Biochemist: What is the target?

Structural biologist: It is 3-deoxy-manno-octulosonate cytidylyltransferase from a Planctomycetota bacterium, possibly just one domain of it.

Biochemist: The target sequence is: MLAVSLSVALLNTVPPTTPIVCIPARLHSSRLPRKLLLAESGQALLVHTCQAAAQAFGAQAVLVAVDASELGDVVTEAGFTAVMTSPDHQSGTDRIAEAVRDRPGAIIVNVQGDEPEIDPRHIRRLAQLLDEHPWAGMATLATPGDARDQDDANAVKVVLGHDDRALWFSRAGVVFDREQGCLMQQCFRHIGVYAYRREVLLGYRELPASDLETLERLEQLRAVQAGIGIACAVVADAPAGIDCRADYEAFLRRRGMA

Our starting design, a 79-residue minibinder, is: SNALLDELIDLTQRIKREGGITSIQMNKILLAFIALQKAGPEERGKKARELEAIVRKTFKDQPENFEEVMAIVRAQAAQ

The predicted pose of the binder on its target:
Amino acid sequence: MLAVSLSVALLNTVPPTTPIVCIPARLHSSRLPRKLLLAESGQALLVHTCQAAAQAFGAQAVLVAVDASELGDVVTEAGFTAVMTSPDHQSGTDRIAEAVRDRPGAIIVNVQGDEPEIDPRHIRRLAQLLDEHPWAGMATLATPGDARDQDDANAVKVVLGHDDRALWFSRAGVVFDREQGCLMQQCFRHIGVYAYRREVLLGYRELPASDLETLERLEQLRAVQAGIGIACAVVADAPAGIDCRADYEAFLRRRGMA
Amino acid sequence: SNALLDELIDLTQRIKREGGITSIQMNKILLAFIALQKAGPEERGKKARELEAIVRKTFKDQPENFEEVMAIVRAQAAQ
Repeated sequence: MLAVSLSVALLNTVPPTTPIVCIPARLHSSRLPRKLLLAESGQALLVHTCQAAAQAFGAQAVLVAVDASELGDVVTEAGFTAVMTSPDHQSGTDRIAEAVRDRPGAIIVNVQGDEPEIDPRHIRRLAQLLDEHPWAGMATLATPGDARDQDDANAVKVVLGHDDRALWFSRAGVVFDREQGCLMQQCFRHIGVYAYRREVLLGYRELPASDLETLERLEQLRAVQAGIGIACAVVADAPAGIDCRADYEAFLRRRGMA
Repeated sequence: SNALLDELIDLTQRIKREGGITSIQMNKILLAFIALQKAGPEERGKKARELEAIVRKTFKDQPENFEEVMAIVRAQAAQ
């Protein structure tokens, strides 16, 4: 009995549960109406994102959290799992929290629906950061930046410490160099993609209100102000997502589809 | 498009995982590499020497890691 039980346990040695790659998808988009359904490539933009995300942990790891049946239909027709979520969510974070509430998975990676060129290595790196850093409740990415990023309030700067710890995020330029009498010319620019431990994601809406989040318009500052550790890795770059018509047309050209 | 930086990140992440450098040392090398990539012709030599000095100090007791990192640095400086 014990020998059989031990043998079964060894045969059933399975790595930790595969992360969920969750893609929040809202039908309404103001800058580019119905952006995720644009299909001039032959497939919906959202499906391109699903396909890119699937390269990280396989298609079965991809979960699309939709707010409209039309989005769900294109996702399921392409062979991916969709789940209906409340149309009233005010953030992608709250949407993916609903989507994963009743599903097993210790790590959730949030991939925006308008990122058809997301690098699967980045998705894998986010999950790896949480495996490497037990102190971290969240993981994110940054890329090296320069003086233009320091001066750009639309670029988020991140200050990195020991053990991949993110120390601070701000739209302001960061790290004054007293010897030079000015800001450092180089900086780290935050890439707004995240992994969460399940318990942090599911509790995110219930975290104390954060005036830093409100002032900066940076959702991760709710975690920072609550004392939740965020691990951050540096990557060479991140492809821009699709925000406007010009972005979409550039995407089509890169695919040879324009 | 930024193939040399991507290669440097992969290499330094491996070295960090093996215990050869800290996150702070890695990040310092990466920032100095970007400074070299973005340097104009008059500053390029200075930025390359500054980066080499950082790499030499970081890997003073790690000759294989020094040479692997410097191969990427030299490739960038040659551009």

Where does it sit?

Structural biologist: Its first two helices cover target strands bearing Pro144, Leu160, Phe188 and Val234. Around this largely hydrophobic patch lie loops carrying Asp146, His162, Asp164 and Ala236, and the helical Arg121 and Arg125. All the structures and binding effects we discuss are computed, not measured.

Biochemist: So if I change the binder's leucine 30 to valine, does binding go down?

Structural biologist: Yes, it is predicted to drop sharply. Leu30, on helix 2, rests against the target's Val234, whereas valine touches Pro144 instead. A shorter, beta-branched side chain probably fills this space less well. The starting design remains the parent, the best so far, on which each mutant is built.

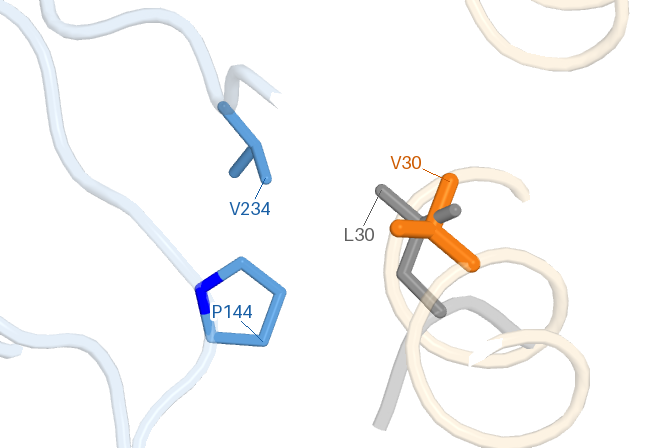
Leucine 30 to valine near target Pro144 and Val234, with the old side chain gray, the new one orange and target residues blue. Here and below, any dashes link polar atoms that lie close in one sampled model; the text counts only contacts that most of the models share.

Biochemist: Evaluate isoleucine 9 to phenylalanine: better binder, worse binder, or equivalent?

Structural biologist: A much worse binder, by prediction. Ile9, on helix 1, lies along the target's Val234, Val235 and Ala236. The ring may be too bulky there, but the mutant cannot be placed reliably, so that is a guess.

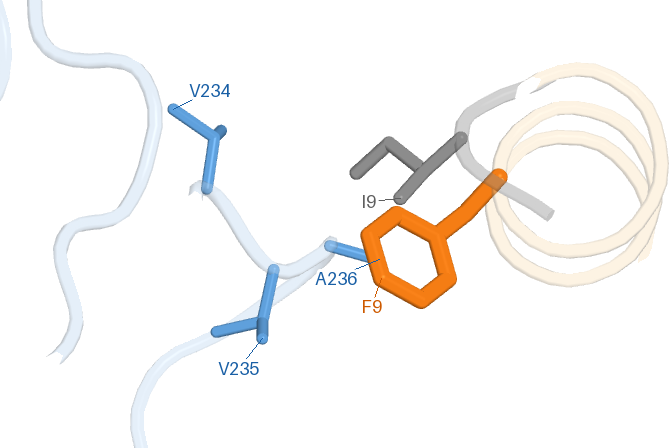
Isoleucine 9 to phenylalanine, with target Val234, Val235 and Ala236.

Biochemist: Rate isoleucine 34 to glutamate as a modification.

Structural biologist: Harmful to predicted binding. Ile34, on helix 2, covers the target's Pro144, which glutamate only grazes. A carboxylate is presumably a poor partner for that nonpolar ring.

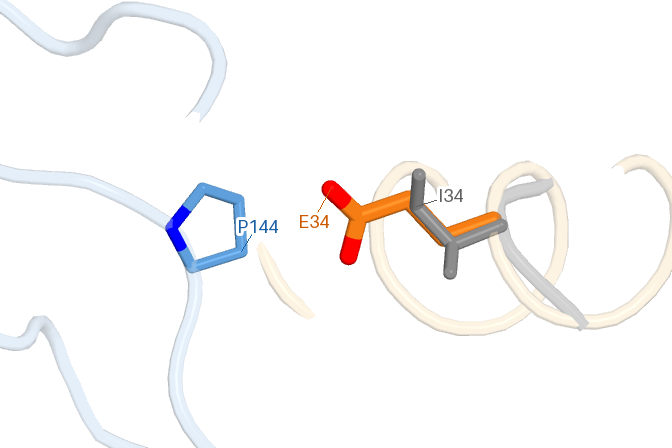
Isoleucine 34 to glutamate beside target Pro144, with the old binder overlaid on the new pose.

Biochemist: How does aspartate 6 to glutamate, together with serine 23 to alanine, change affinity?

Structural biologist: It raises the predicted affinity. On helix 1, Glu6 keeps the salt bridge to the target's Arg121, though it nears the similarly charged Asp119. On helix 2, Ala23 trades serine's hydrogen bonds to target Asp164 for nonpolar contact with Leu160. The binder's Arg17 now pairs with Asp164, and its Lys16 gains a hydrogen bond to the target's His162 backbone. Neither substitution can be credited alone, and both enter the new parent.

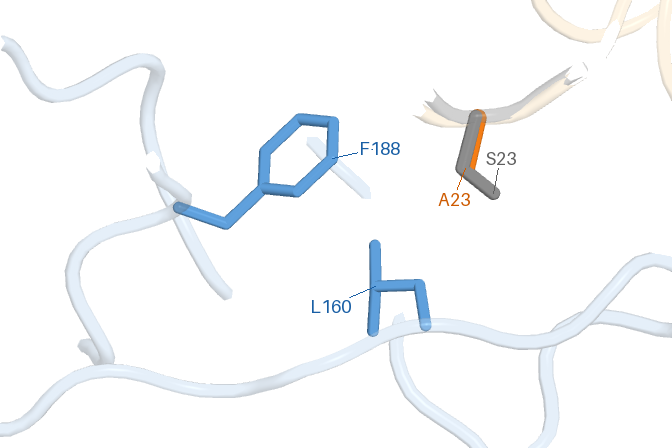
Serine 23 to alanine near target Leu160 and Phe188, with the old binder overlaid on the new pose.

Biochemist: If I then change alanine 23 to leucine, does binding go down?

Structural biologist: Yes, the predicted fall is steep. Leucine reaches the target's Phe188 as well as Leu160, but the binder's Lys16 loses its bonds to target Gly161, His162 and Asp164. I infer that the extra bulk disrupts the fit against that loop.

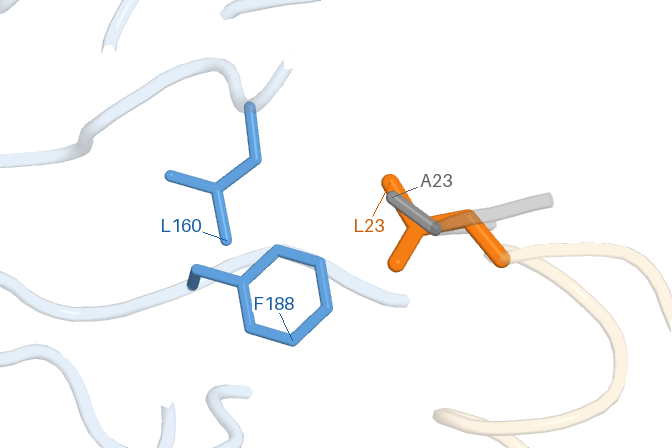
Alanine 23 to leucine, with target Leu160 and Phe188.

Biochemist: Is asparagine 27 to tyrosine better, worse, or equivalent?

Structural biologist: Far worse, as modelled. Asn27, on helix 2, sits against the target's Pro144 and Phe188 and hydrogen-bonds to the Cys187 backbone. Tyrosine instead meets Leu160, Phe188 and Val234, and the binder shifts. Despite some new contacts, its Lys16 loses the backbone hydrogen bonds and its Arg17 the salt bridge. The ring seems too large for the original arrangement.

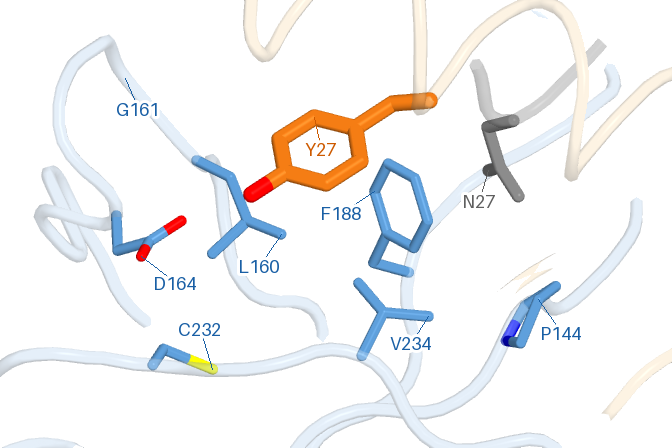
Asparagine 27 to tyrosine, with target residues including Pro144, Leu160, Phe188 and Val234.

Biochemist: How would you rate asparagine 2 to tyrosine?

Structural biologist: Neutral, most likely, in its computed effect. Both residues, in the binder's N-terminal loop, touch the target's Ala236 and hydrogen-bond to Asp237. Tyrosine also leans on Asp237 without evident benefit, so the parent keeps asparagine.

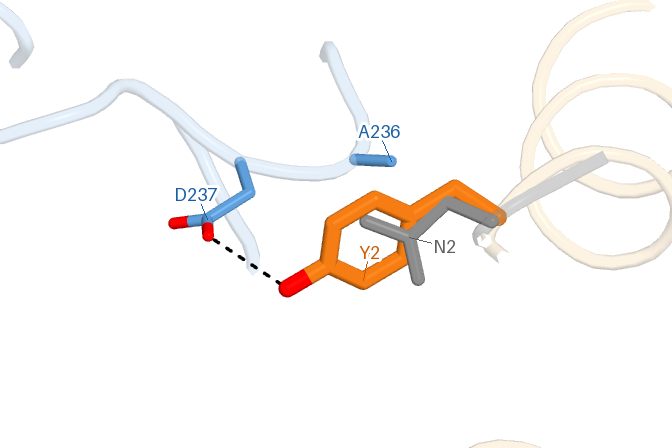
Asparagine 2 to tyrosine, with target Ala236 and Asp237.

Biochemist: What does arginine 17 to glutamine do to affinity?

Structural biologist: It is expected to lower it. Arg17, on helix 1, forms a salt bridge with the target's Asp164, while uncharged glutamine merely brushes Gln128 and Glu132. The binder's Lys16 also lets go of target Gly161, and its Ala23 of Leu160, so the charge pair may steady this region.

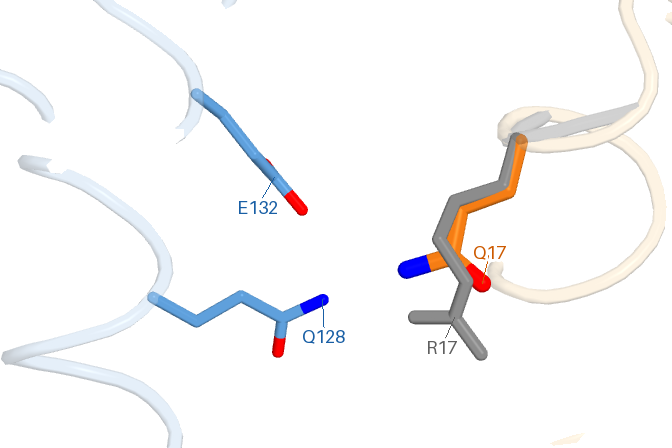
Arginine 17 to glutamine near target Gln128 and Glu132, with the old binder overlaid on the new pose.

Biochemist: If I introduce isoleucine 24 to lysine, does binding go down?

Structural biologist: Yes, heavily, in the prediction. Ile24, on helix 2, contacts the target's Met184, while lysine lies against His162. The binder moves, gaining contacts through Leu30 and Leu31 but losing the Lys16 backbone bonds and the Arg17 salt bridge. Methionine probably suits a nonpolar neighbour better than a charged one.

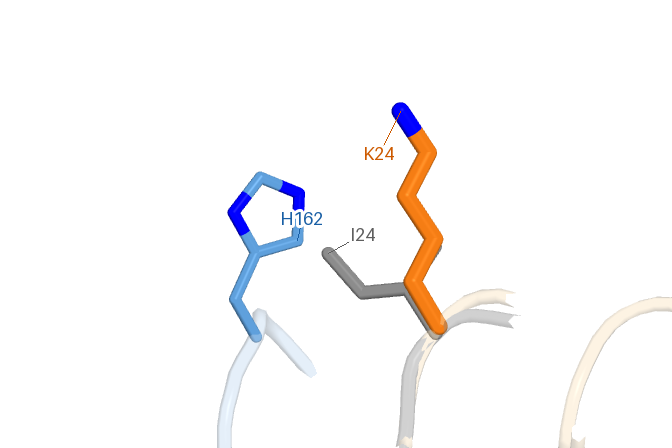
Isoleucine 24 to lysine beside target His162, with the old binder overlaid on the new pose.

Biochemist: Evaluate asparagine 27 to leucine.

Structural biologist: A better binder, as computed. Leucine gives up the hydrogen bond to the target's Cys187 backbone but nestles among Pro144, Gln186, Cys187 and Phe188. Close to asparagine in size but nonpolar, it seems to fill this hollow without the displacement tyrosine causes. This mutant becomes the parent.

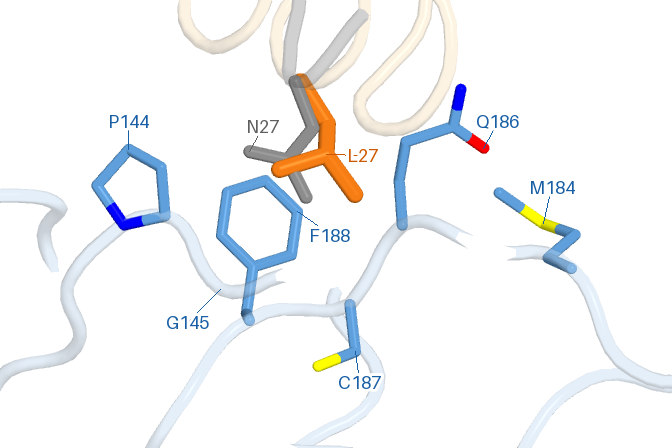
Asparagine 27 to leucine, with target residues including Pro144, Gln186, Cys187 and Phe188.

Biochemist: Rate lysine 16 to histidine.

Structural biologist: Harmful, the prediction says. In this parent Lys16, on helix 1, hydrogen-bonds to the target's His162 backbone and pairs with Asp164. Histidine manages only a bond to the Gly161 backbone, and the binder's Asn2, Thr22 and Met26 lose contacts too. Lysine's reach and dependable positive charge probably both matter.

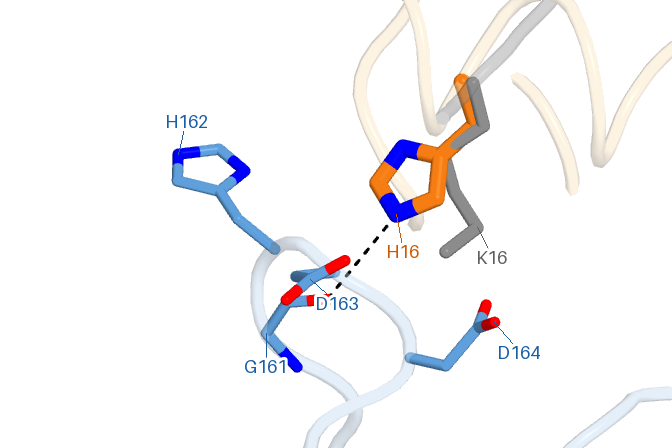
Lysine 16 to histidine, with target Gly161, His162, Asp163 and Asp164.

Biochemist: How does arginine 17 to valine, combined with leucine 27 to tyrosine, change affinity?

Structural biologist: It greatly lowers the predicted affinity. Arg17 here rests on the target's Asp164, near the similarly charged Arg125, whereas valine finds no lasting partner. Tyr27 leaves leucine's hollow for target Leu160, Phe188 and Val234, hydrogen-bonding to Asp164, and the binder shifts again. That echoes the earlier tyrosine mutant, but this pair cannot apportion the loss.

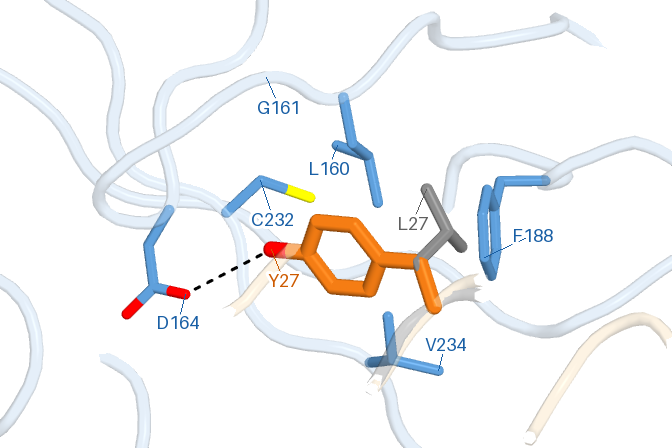
Leucine 27 to tyrosine near target Leu160, Asp164, Phe188 and Val234, with the old binder overlaid on the new pose.

Biochemist: If I introduce isoleucine 9 to phenylalanine in the present parent, does binding go down?

Structural biologist: Yes, a large drop is predicted. The ring keeps isoleucine's target partners, Val234, Val235 and Ala236, and adds Pro144. The binder's Ala23 and Met26 reach target Phe188, but its Asn2 loses Ala236 and Asp237, and its Thr22 loses His162. The added bulk may unsettle the edges of the interface.

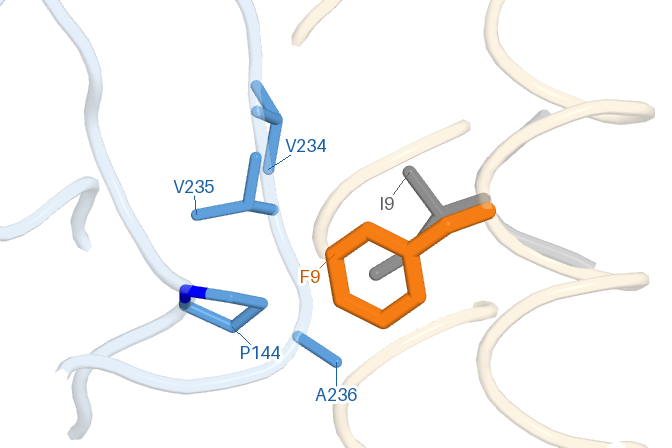
Isoleucine 9 to phenylalanine, with target Pro144, Val234, Val235 and Ala236.

Biochemist: And isoleucine 9 to aspartate: better, worse, or equivalent?

Structural biologist: Much worse, as modelled. Aspartate still touches the target's Val235 and Ala236, even hydrogen-bonding to the latter's backbone, but it loses Val234, and the binder's Asn2 again lets go. New contacts elsewhere do not compensate. Putting a charge against this nonpolar stretch is probably costly, so both size and polarity seem to count here.

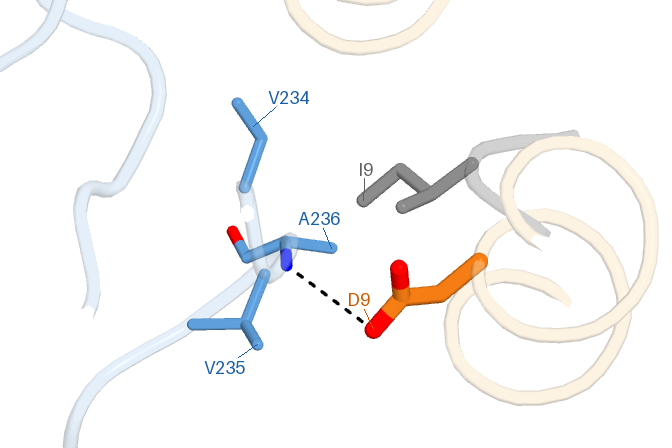
Isoleucine 9 to aspartate, with target Val234, Val235 and Ala236.

Biochemist: Rate threonine 22 to valine together with leucine 31 to phenylalanine.

Structural biologist: Neutral for predicted binding. Val22, in the loop before helix 2, touches the target's His162 just as threonine does. On helix 2, Phe31 retains target Gln186 but exchanges Pro144 and Gly145 for Asp146, while the binder's Lys28 loses Gln186. The substitutions might each be harmless or might cancel out. Neither is kept.

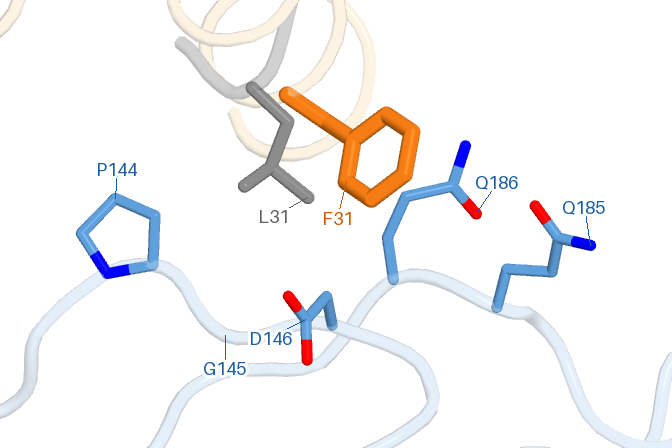
Leucine 31 to phenylalanine, with target residues including Pro144, Gly145, Asp146 and Gln186.

Biochemist: How does leucine 31 to arginine change affinity?

Structural biologist: It is predicted to raise it. Arginine preserves leucine's contacts with the target's Pro144, Gly145 and Gln186, and adds a hydrogen bond to the Pro144 backbone and a salt bridge to Asp146. Its long stem apparently stands in for leucine while its charged tip serves the acidic rim. Although the binder's Lys28 loses target Gln186, this is the new parent.

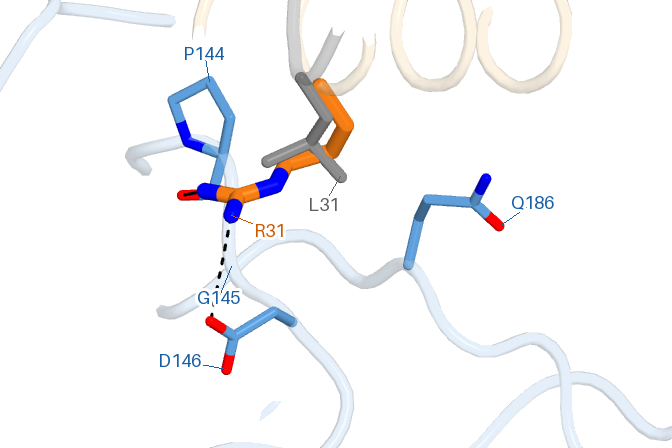
Leucine 31 to arginine, with target Pro144, Gly145, Asp146 and Gln186.

Biochemist: If I change isoleucine 34 to tyrosine, does binding go down?

Structural biologist: Yes, predicted binding drops. Tyrosine gives up isoleucine's hold on the target's Pro144 and settles on nothing else, and the binder's Asn2 slips off target Ala236. Taken with the glutamate mutant, this suggests that a compact nonpolar side chain fits best.

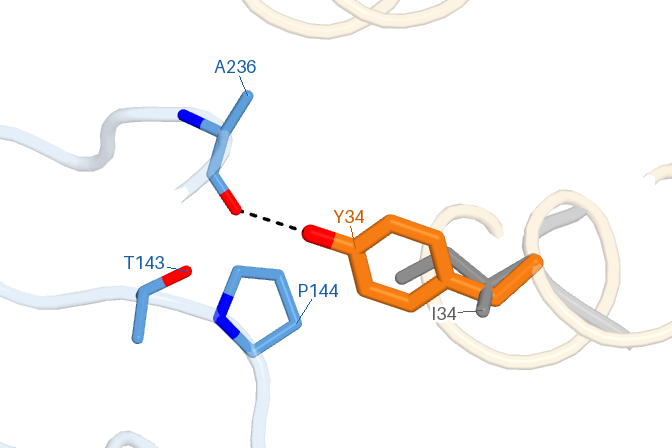
Isoleucine 34 to tyrosine, with target Thr143, Pro144 and Ala236.

Biochemist: Which design comes out best overall?

Structural biologist: The one combining aspartate 6 to glutamate, serine 23 to alanine, asparagine 27 to leucine and leucine 31 to arginine. It is predicted to bind far better than the starting design, and its interface is modelled with confidence.

Its sequence is: SNALLEELIDLTQRIKREGGITAIQMLKILRAFIALQKAGPEERGKKARELEAIVRKTFKDQPENFEEVMAIVRAQAAQ

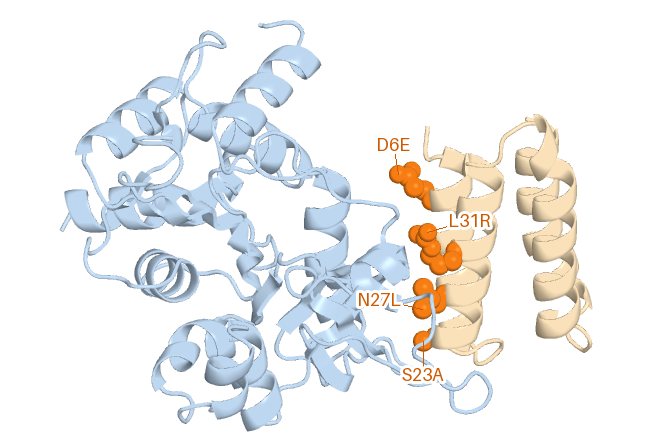
The final complex, with the target pale blue, the binder pale orange and side chains that differ from the start as orange spheres.

Biochemist: So what does this target want from a binder?

Structural biologist: The predictions favor a close-fitting aliphatic centre: the binder's Ile9 along target Val234 to Ala236, Leu27 between Pro144 and Phe188, Leu30 and Ile34 at Pro144, and Ile24 by Met184. Binder position 23, facing target Leu160, does best kept small.

At the rim they favor long, positively charged side chains, with the binder's Lys16 reaching target Asp164 and the neighbouring backbone, and its Arg31 reaching Asp146. Arg17 is also preferred over glutamine, though its salt bridge is absent from the final model. The binder's Glu6 pairs with target Arg121, but its separate contribution is unknown, and position 2 tolerates tyrosine.

They disfavor aromatic rings at binder positions 9, 27 and 34, leucine at 23, valine at 30, histidine at 16, and the charges tried at 9, 24 and 34. Extra contacts tend not to pay when they cost the binder its hold on the target's Gly161 to Asp164 loop.